# Designing a nanobody against a sigma-70 region 2 domain

How can a nanobody grip a helical surface that mixes greasy side chains with positively charged lysines? It must cover the nonpolar groups while leaving the charged ones water or a polar partner. The target here is an RNA polymerase sigma-70 region 2 domain-containing protein from Bacillota. All structures and binding effects below are computed, and none is measured.

Target sequence: MIMYMSLIDNEDDKIKFEDIYGKYKKMMFWIANQILNDERDIEEVVQDSFIKIIRNLDKIEKINSKKTKSFISIIVKNTAIE

Starting nanobody: QVQLVESGGGLVQAGGSLRLSCAASGSNFRINLAGWYRQAPGKQREVVATSFGGGFTIYADSVKGRFTISRDNDKNTVDLQMNNLKPEDTADYYCRALGEEDPGPFEDYWGQGTQVTVSS

In silico complex, binder last:
């Protein structure tokens, strides 16, 4: 969590990311665990997925929307397949 | 408190079909992601089928083409249609779901399981 904040310059974006982190961390682990079995690989996928979310924060308008849930699910799924 | 309840298990001959259903209770709980798992005697629990957001699904290689996971958002259920059943499919089948109570954090729940026995 602290490492991710160092990647974000804007204070409004830090608040937005903190909300995303709190809401979606469990879902992202859940998705990764459906594809991967190794705990270290799962943790790495979740970390890489959060970095991709940081790069795309401007594409997330409402944290609790169906669009956002789909977007994050796709990021995690694609990252886990890689 | 949320409960996931499986139904549809039983005894079936090889080549037959069963449909498992998993219903979530709780006035505000909505299933977002769901999957079916199974555990045969003496074996580790394995993922059988998963329904992700956006209509994406994953199946274990051993069931691909024979099993279909589906969701009904109106009934707040997730089903597993199992066709061309084999004795190797004999196991306890478990529903697992990730969902939320409007709005809130995601919660991860497991069902109690339903037994499927496939006889030759």
């Amino acid at each position: 969590m602290i490492m991710y904040m160092s990647l974000i310059d804007n204070e409004d974006d830090k608040i937005k990311f903190e909300d995303i982190y709190g809401k979606y961390k469990k879902m992202m682990f859940w998705i990764a665990n459906q594809i991967l079995n190794d705990e270290r690989d799962i943790e790495e996928v979740v970390q890489d997925s959060f970095i991709k979310i940081i790069r795309n924060l401007d594409k997330i308008e409402k944290i609790n929307s169906k669009k956002t849930k789909s977007f994050i699910s796709i990021i995690v799924k694609n990252t886990a397949i890689e | 408190q949320v409960q996931l309840v499986e139904s549809g298990g039983g005894l079936v001959q090889a080549g037959g079909s069963l449909r498992l259903s998993c219903a979530a209770s709780g006035s505000n709980f909505r299933i977002n992601l769901a999957g079916w798992y199974r555990q045969a005697p003496g074996k580790q629990r394995e993922v059988v089928a998963t329904s992700f957001g956006g209509g994406f699904t994953i199946y274990a290689d051993s069931v691909k083409g024979r099993f279909t996971i589906s969701r009904d958002n109106d009934k707040n259920t997730v089903d597993l249609q199992m066709n061309n059943l084999k004795p190797e499919d004999t196991a306890d089948y478990y529903c697992r779901a990730l969902g939320e109570e409007d709005p809130g954090p995601f919660e991860d729940y497991w069902g109690q399981g339903t037994q499927v026995t496939v006889s030759s």

Numbering runs sequentially along each chain, without an antibody numbering scheme. Mutations are always in the binder, and each variant is built from and compared with the best design so far.

## 1. N32E and G54Y

What follows from N32E in CDR1 and G54Y in CDR2? The pair is predicted to strengthen binding and is carried forward. Binder Asn32 only grazes target Lys69, whereas Glu32 forms a salt bridge with it. Binder Gly54 hardly reaches target Ser70, whereas Tyr54 lies against Ser70, Ser73 and Ile74. Binder Phe52 loses target Gln34. Charge pairing and added surface may both contribute.

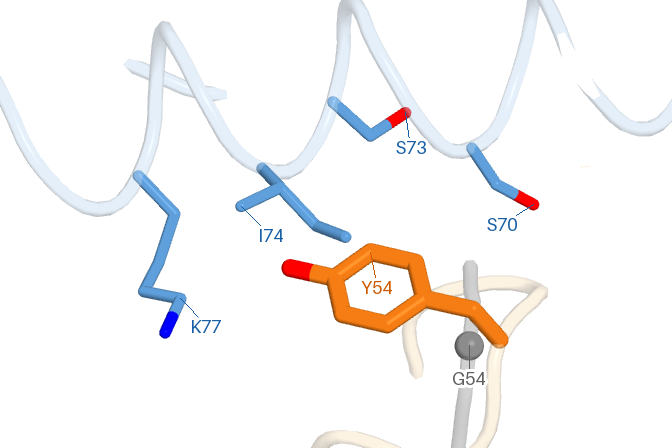
G54Y beside target Ser70, Ser73, Ile74 and Lys77, with the old side chain gray, the new one orange and target residues blue. In every panel, a dashed line is a polar contact in that particular model; the text follows the consensus of the predictions, so the two can differ.

## 2. G104R

How does G104R in CDR3 fare? It is predicted to diminish binding and is dropped. Arginine keeps glycine's backbone hydrogen bond to target Lys23, and binder Asp102 gains a bond to target Asn64. However, binder Phe106 loses its backbone bond to target Lys26, and binder Ile58 leaves target Ile35. The loop may depend on glycine's flexibility.

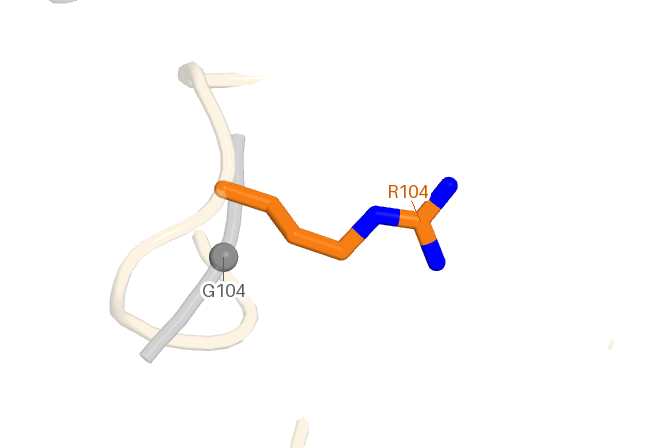
Close-up of G104R, with no target residue near enough to draw.

## 3. G104W

What about G104W at the same position? This variant is predicted to bind more weakly and is discarded. Tryptophan rests against target Asp19 and Lys23 but gives up the backbone bond to Lys23. Binder Leu98 and Phe106 both lose contacts with target Lys26. Two unlike side chains disturb the neighbors, suggesting that bulk suits this position poorly.

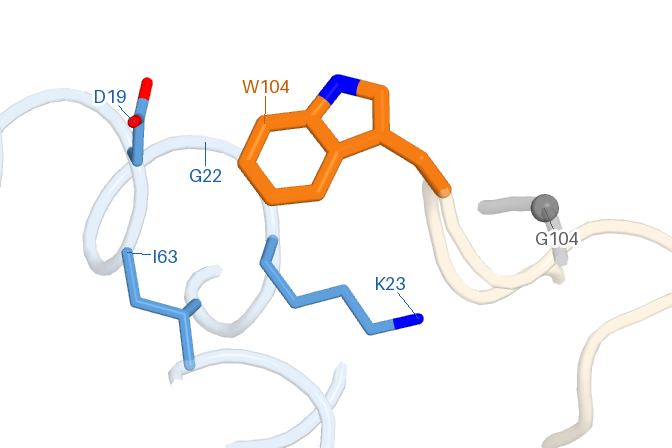
G104W with target Asp19, Gly22, Lys23 and Ile63.

## 4. L98Y

What does L98Y do in CDR3? By the model, the variant is far less likely to bind, so leucine stays. Binder Leu98 nestles among target Lys26, Met27 and Trp30. With tyrosine, no reliable binding arrangement emerges. The larger, rigid ring probably does not fit, though there are no new contacts to confirm this.

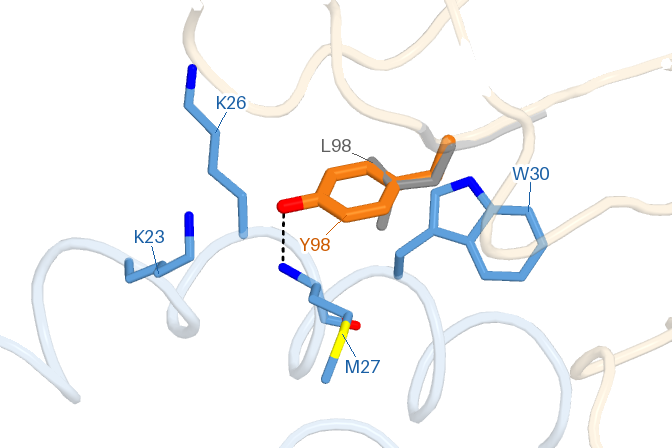
L98Y with target Lys23, Lys26, Met27 and Trp30.

## 5. G104R and F106D

How do G104R and F106D behave together in CDR3? They are predicted to weaken binding greatly, and neither is kept. Binder Phe106 touches target Lys23, Tyr24, Met27 and Lys69. Aspartate keeps the backbone bond to target Lys26 but trades that packing for a salt bridge to Lys23. Binder Arg104 has no lasting contact. Lost nonpolar surface plausibly adds to the cost of G104R.

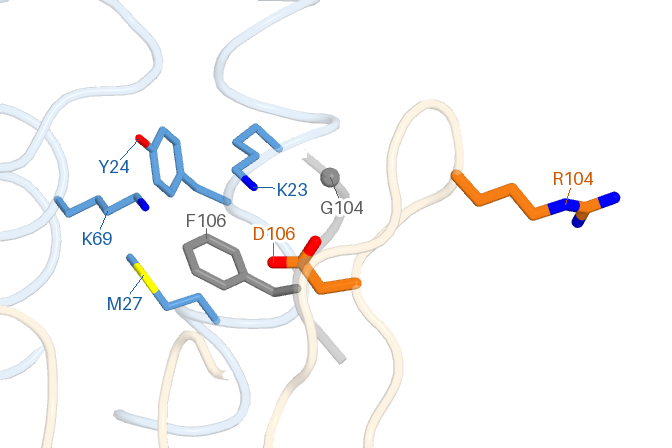
F106D and G104R with target Lys23, Tyr24, Met27 and Lys69.

## 6. A34W

What is the effect of A34W in CDR1? It is predicted to boost binding and joins the best design so far. Both alanine and tryptophan merely brush target Trp30. Binder Phe52 gains contact with target Lys77, while binder Glu32 shifts from a salt bridge to packing against target Lys69. The contacts do not clearly explain the gain, which may be indirect.

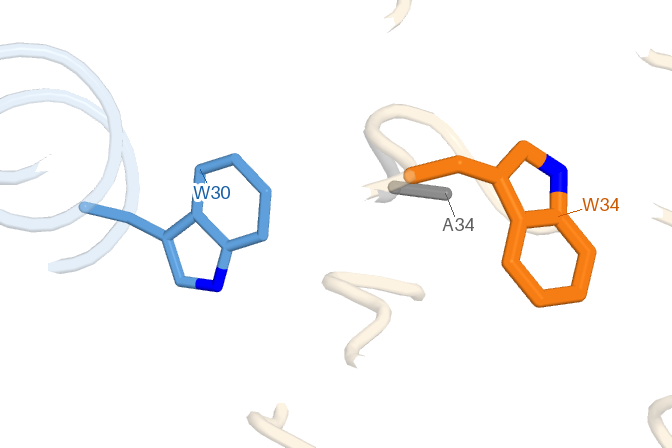
A34W with target Trp30.

## 7. R30S and P103I

What happens with R30S in CDR1 and P103I in CDR3? The variant is predicted to bind more weakly and is set aside. Binder Arg30 sits near the like charges of target Lys66 and Lys69, while serine makes no stable contact. Binder Ile103 just reaches target Lys23, with which proline has no steady contact. Neither change accounts for the loss in any obvious way.

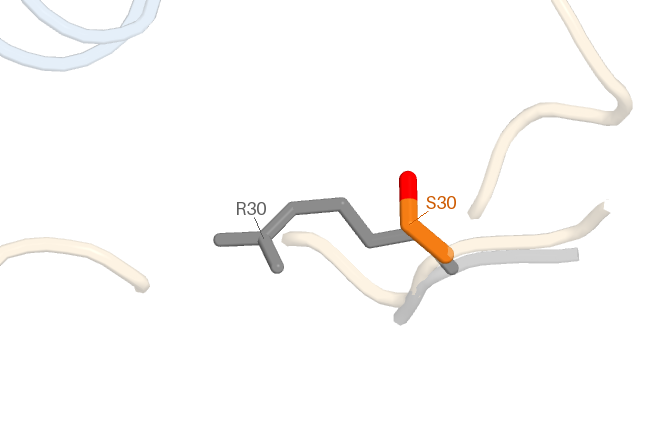
Close-up of R30S, with no target residue within drawing range.

## 8. R30S

How does R30S fare alone? It is less likely to bind, by the model, so arginine remains. Serine again removes a positive charge near target Lys66 and Lys69 and forms no lasting contact. The contacts leave this unexplained, but they show that removing an apparent repulsion need not help.

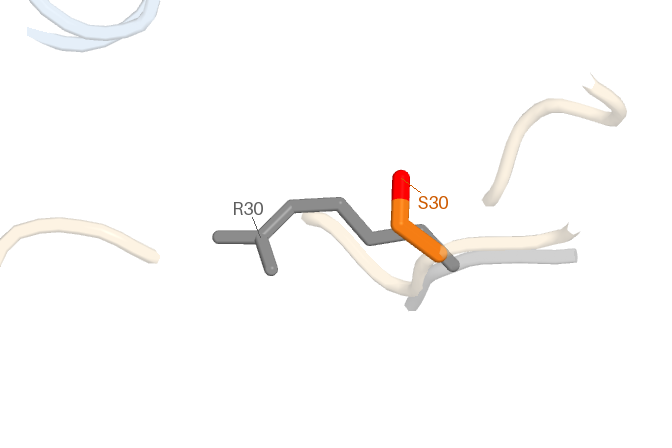
R30S on its own, with no target residue close enough to show.

## 9. F52M and P103I

What comes of F52M in CDR2 with P103I in CDR3? Binding is predicted to weaken sharply, and the variant is dropped. Binder Phe52 touches target Ile31 and Lys77, but methionine retains only Ile31. Binder Ile103, like proline, has no steady partner. Binder Tyr37 switches its hydrogen bond from target Gln34 to Trp30, and binder Leu33 loses target Ile31, suggesting an unsettled interface center.

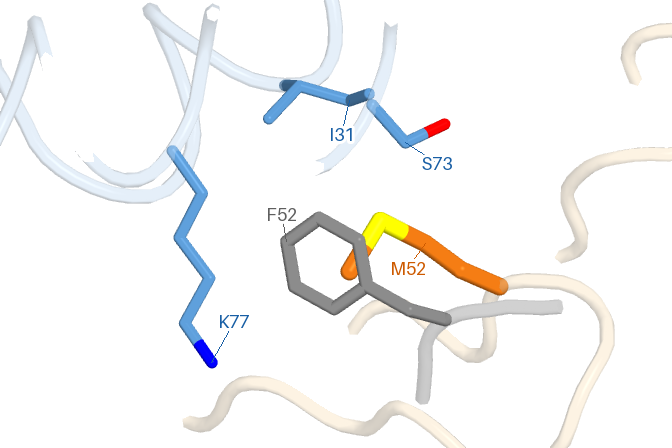
F52M with target Ile31, Ser73 and Lys77.

## 10. G35A, F52M and P103I

What if G35A in CDR1 accompanies F52M and P103I? This variant is predicted to bind more tightly, and all three mutations are carried forward. Binder Ala35 presses against target Trp30, which glycine only skims. Binder Met52 keeps phenylalanine's contacts with target Ile31 and Lys77 and adds Ser73, while binder Ile103 grazes target Lys23. Only G35A separates this variant from the previous one, so it makes the difference in this background, probably by filling a small gap.

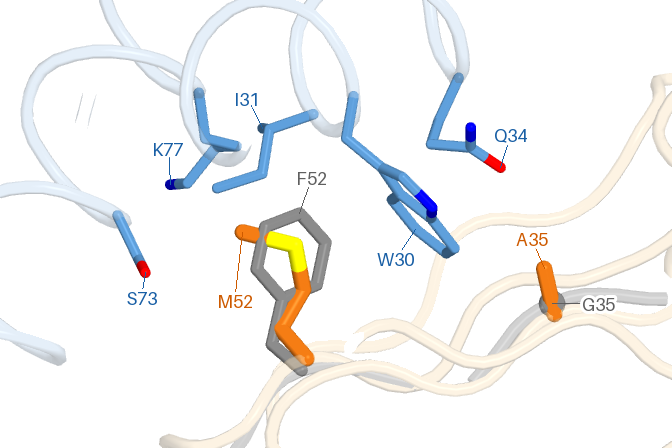
F52M and G35A with target Trp30, Ile31, Gln34, Ser73 and Lys77.

## 11. A35L, T50Q and R96F

How do A35L, T50Q and R96F, one in each CDR, fare? They are predicted to diminish binding greatly and are discarded. Binder Leu35 loses alanine's contact with target Trp30, although binder Phe96 touches that ring as arginine does. Binder Gln50 still meets target Gln34 but lacks threonine's hydrogen bond to it and its contact with Trp30. Crowding is plausible, but no single mutation can be blamed.

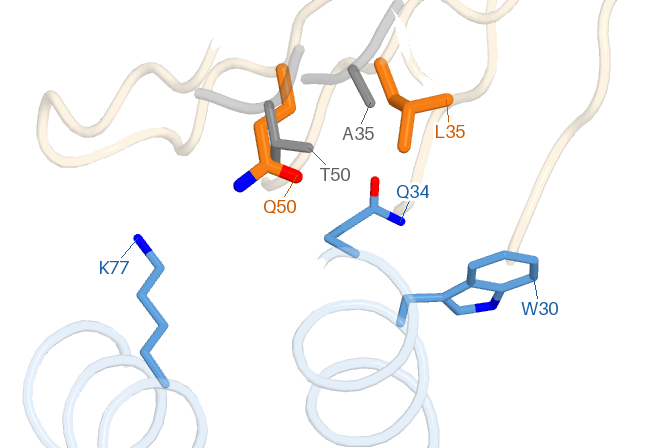
T50Q and A35L with target Trp30, Gln34 and Lys77.

## 12. D108N

What does D108N in CDR3 change? It is predicted to weaken binding, so aspartate stays. Both side chains hydrogen-bond to target Trp30, leaving the contacts uninformative. A charged acceptor may bond more strongly or better suit the lysine-rich surroundings.

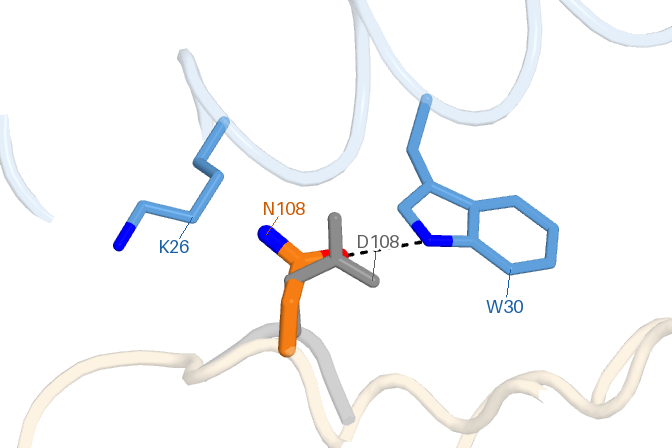
D108N with target Lys26 and Trp30.

## 13. A35S and R96K

What results from A35S in CDR1 and R96K in CDR3? By the model, this variant is much less likely to bind, and it is dropped. Both positions still touch target Trp30, and serine adds hydrogen bonds to Trp30 and Gln34. Yet binder Thr50 loses Trp30, and binder Met52 loses target Ser73 and Lys77. The new bonds apparently do not repay the lost packing.

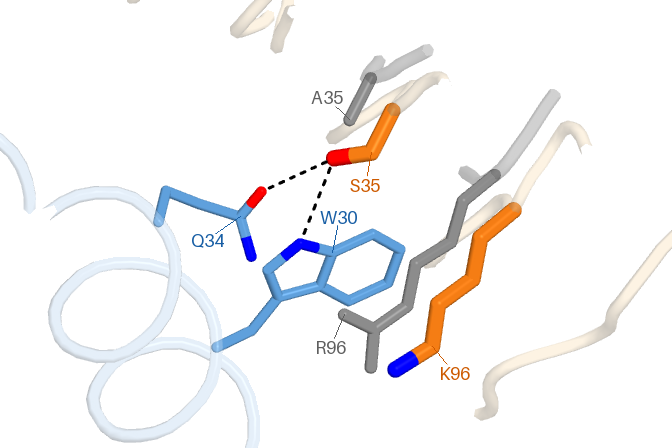
A35S and R96K with target Trp30 and Gln34.

## 14. A35V and R96K

And A35V paired with R96K? The variant is predicted to bind far more weakly and is not kept. Binder Ala35 and Arg96 both lie against target Trp30, but with their replacements the model finds no dependable placement. Branched valine may crowd the ring, or lysine may lack arginine's flat stacking surface. These variants cannot separate the two explanations.

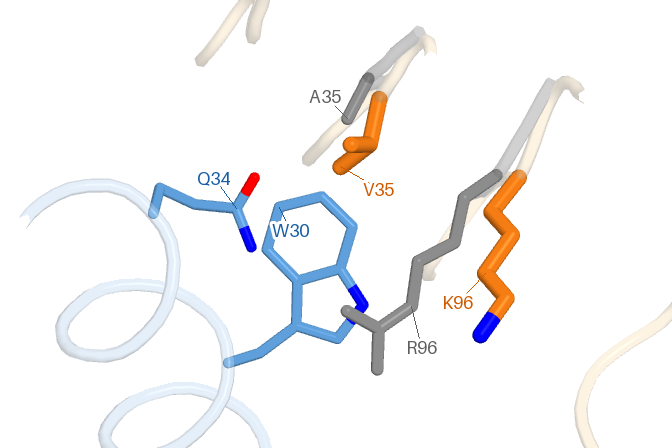
R96K and A35V laid onto the earlier design's pose, with target Trp30 and Gln34.

## 15. E32L, G99N and F106Y

What follows from E32L in CDR1 with G99N and F106Y in CDR3? Predicted binding weakens greatly, and all three are discarded. Binder Leu32 keeps contact with target Lys69 and adds Met27 but removes a negative charge. Binder position 99 stays without a steady partner. Binder Tyr106 gains a hydrogen bond to target Asn64 while losing Met27 and the backbone bond to Lys26. Its hydroxyl may displace the ring, though that effect is not isolated.

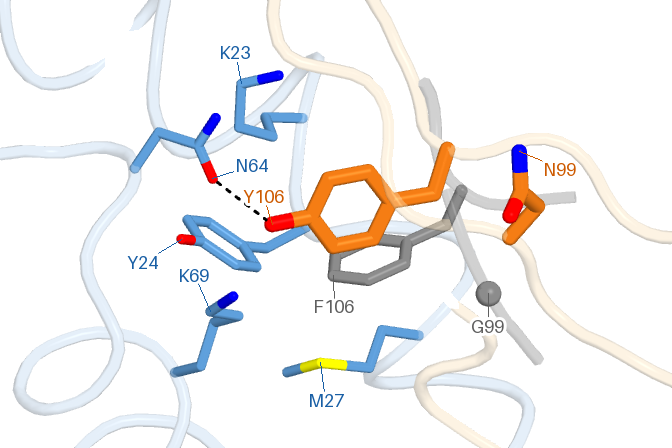
F106Y and G99N with target Lys23, Tyr24, Met27, Asn64 and Lys69.

## 16. L33I, L98K and F106N

How does L33I in CDR1 combine with L98K and F106N in CDR3? The set is predicted to diminish binding severely and is dropped. Binder Ile33 loses target Ile31, and binder Lys98 loses target Lys26 and Met27, leaving both with only Trp30. Binder Asn106 holds none of phenylalanine's contacts, and the nanobody shifts position. Making two nonpolar anchors polar probably contributes.

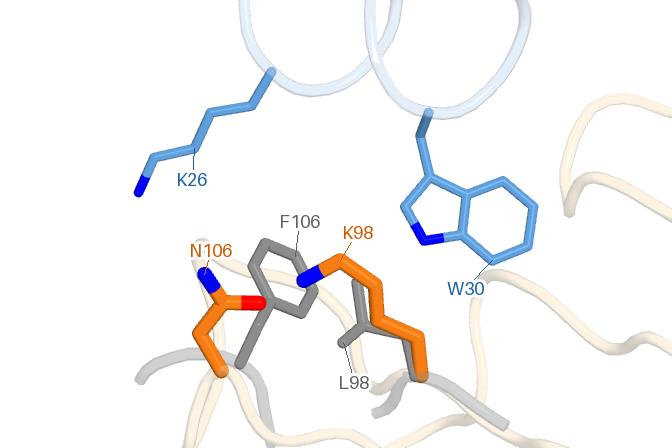
F106N and L98K with target Lys26 and Trp30, the old binder laid onto the new pose.

## What this target wants from a binder

The best design overall is variant 10, carrying N32E, A34W, G35A, F52M, G54Y and P103I. It is predicted to bind far more tightly than the start, with a confidently modelled interface.

Final nanobody: QVQLVESGGGLVQAGGSLRLSCAASGSNFRIELWAWYRQAPGKQREVVATSMGYGFTIYADSVKGRFTISRDNDKNTVDLQMNNLKPEDTADYYCRALGEEDIGPFEDYWGQGTQVTVSS

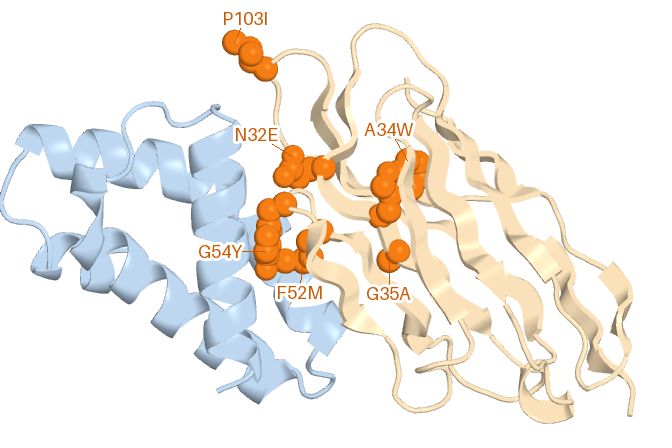
The final complex, with the target pale blue, the binder pale orange and side chains that differ from the start as orange spheres.

The predictions favor close nonpolar packing around target Met27, Trp30 and Ile31, supplied by binder Leu33, a small Ala35, Leu98 and an aromatic Phe106. Binder Met52, Tyr54 and Phe56 extend the cover across target Ser70 to Lys77. Binder Trp34 is also favored, despite little direct contact.

Polar groups complete the modelled interface. Binder Tyr37 and Thr50 hydrogen-bond to target Gln34, while binder Arg96 and Asp108 meet Trp30. Binder Glu100 pairs with target Lys23 and Lys69, and binder Glu107 with target Lys26.

The predictions disfavor bulk at binder position 104, tyrosine at 98, serine at 30 and asparagine at 108. With less certainty, because the mutations come in groups, they also argue against outgrowing alanine at 35, replacing Arg96, or trading packing at 98 and 106 for polar contacts.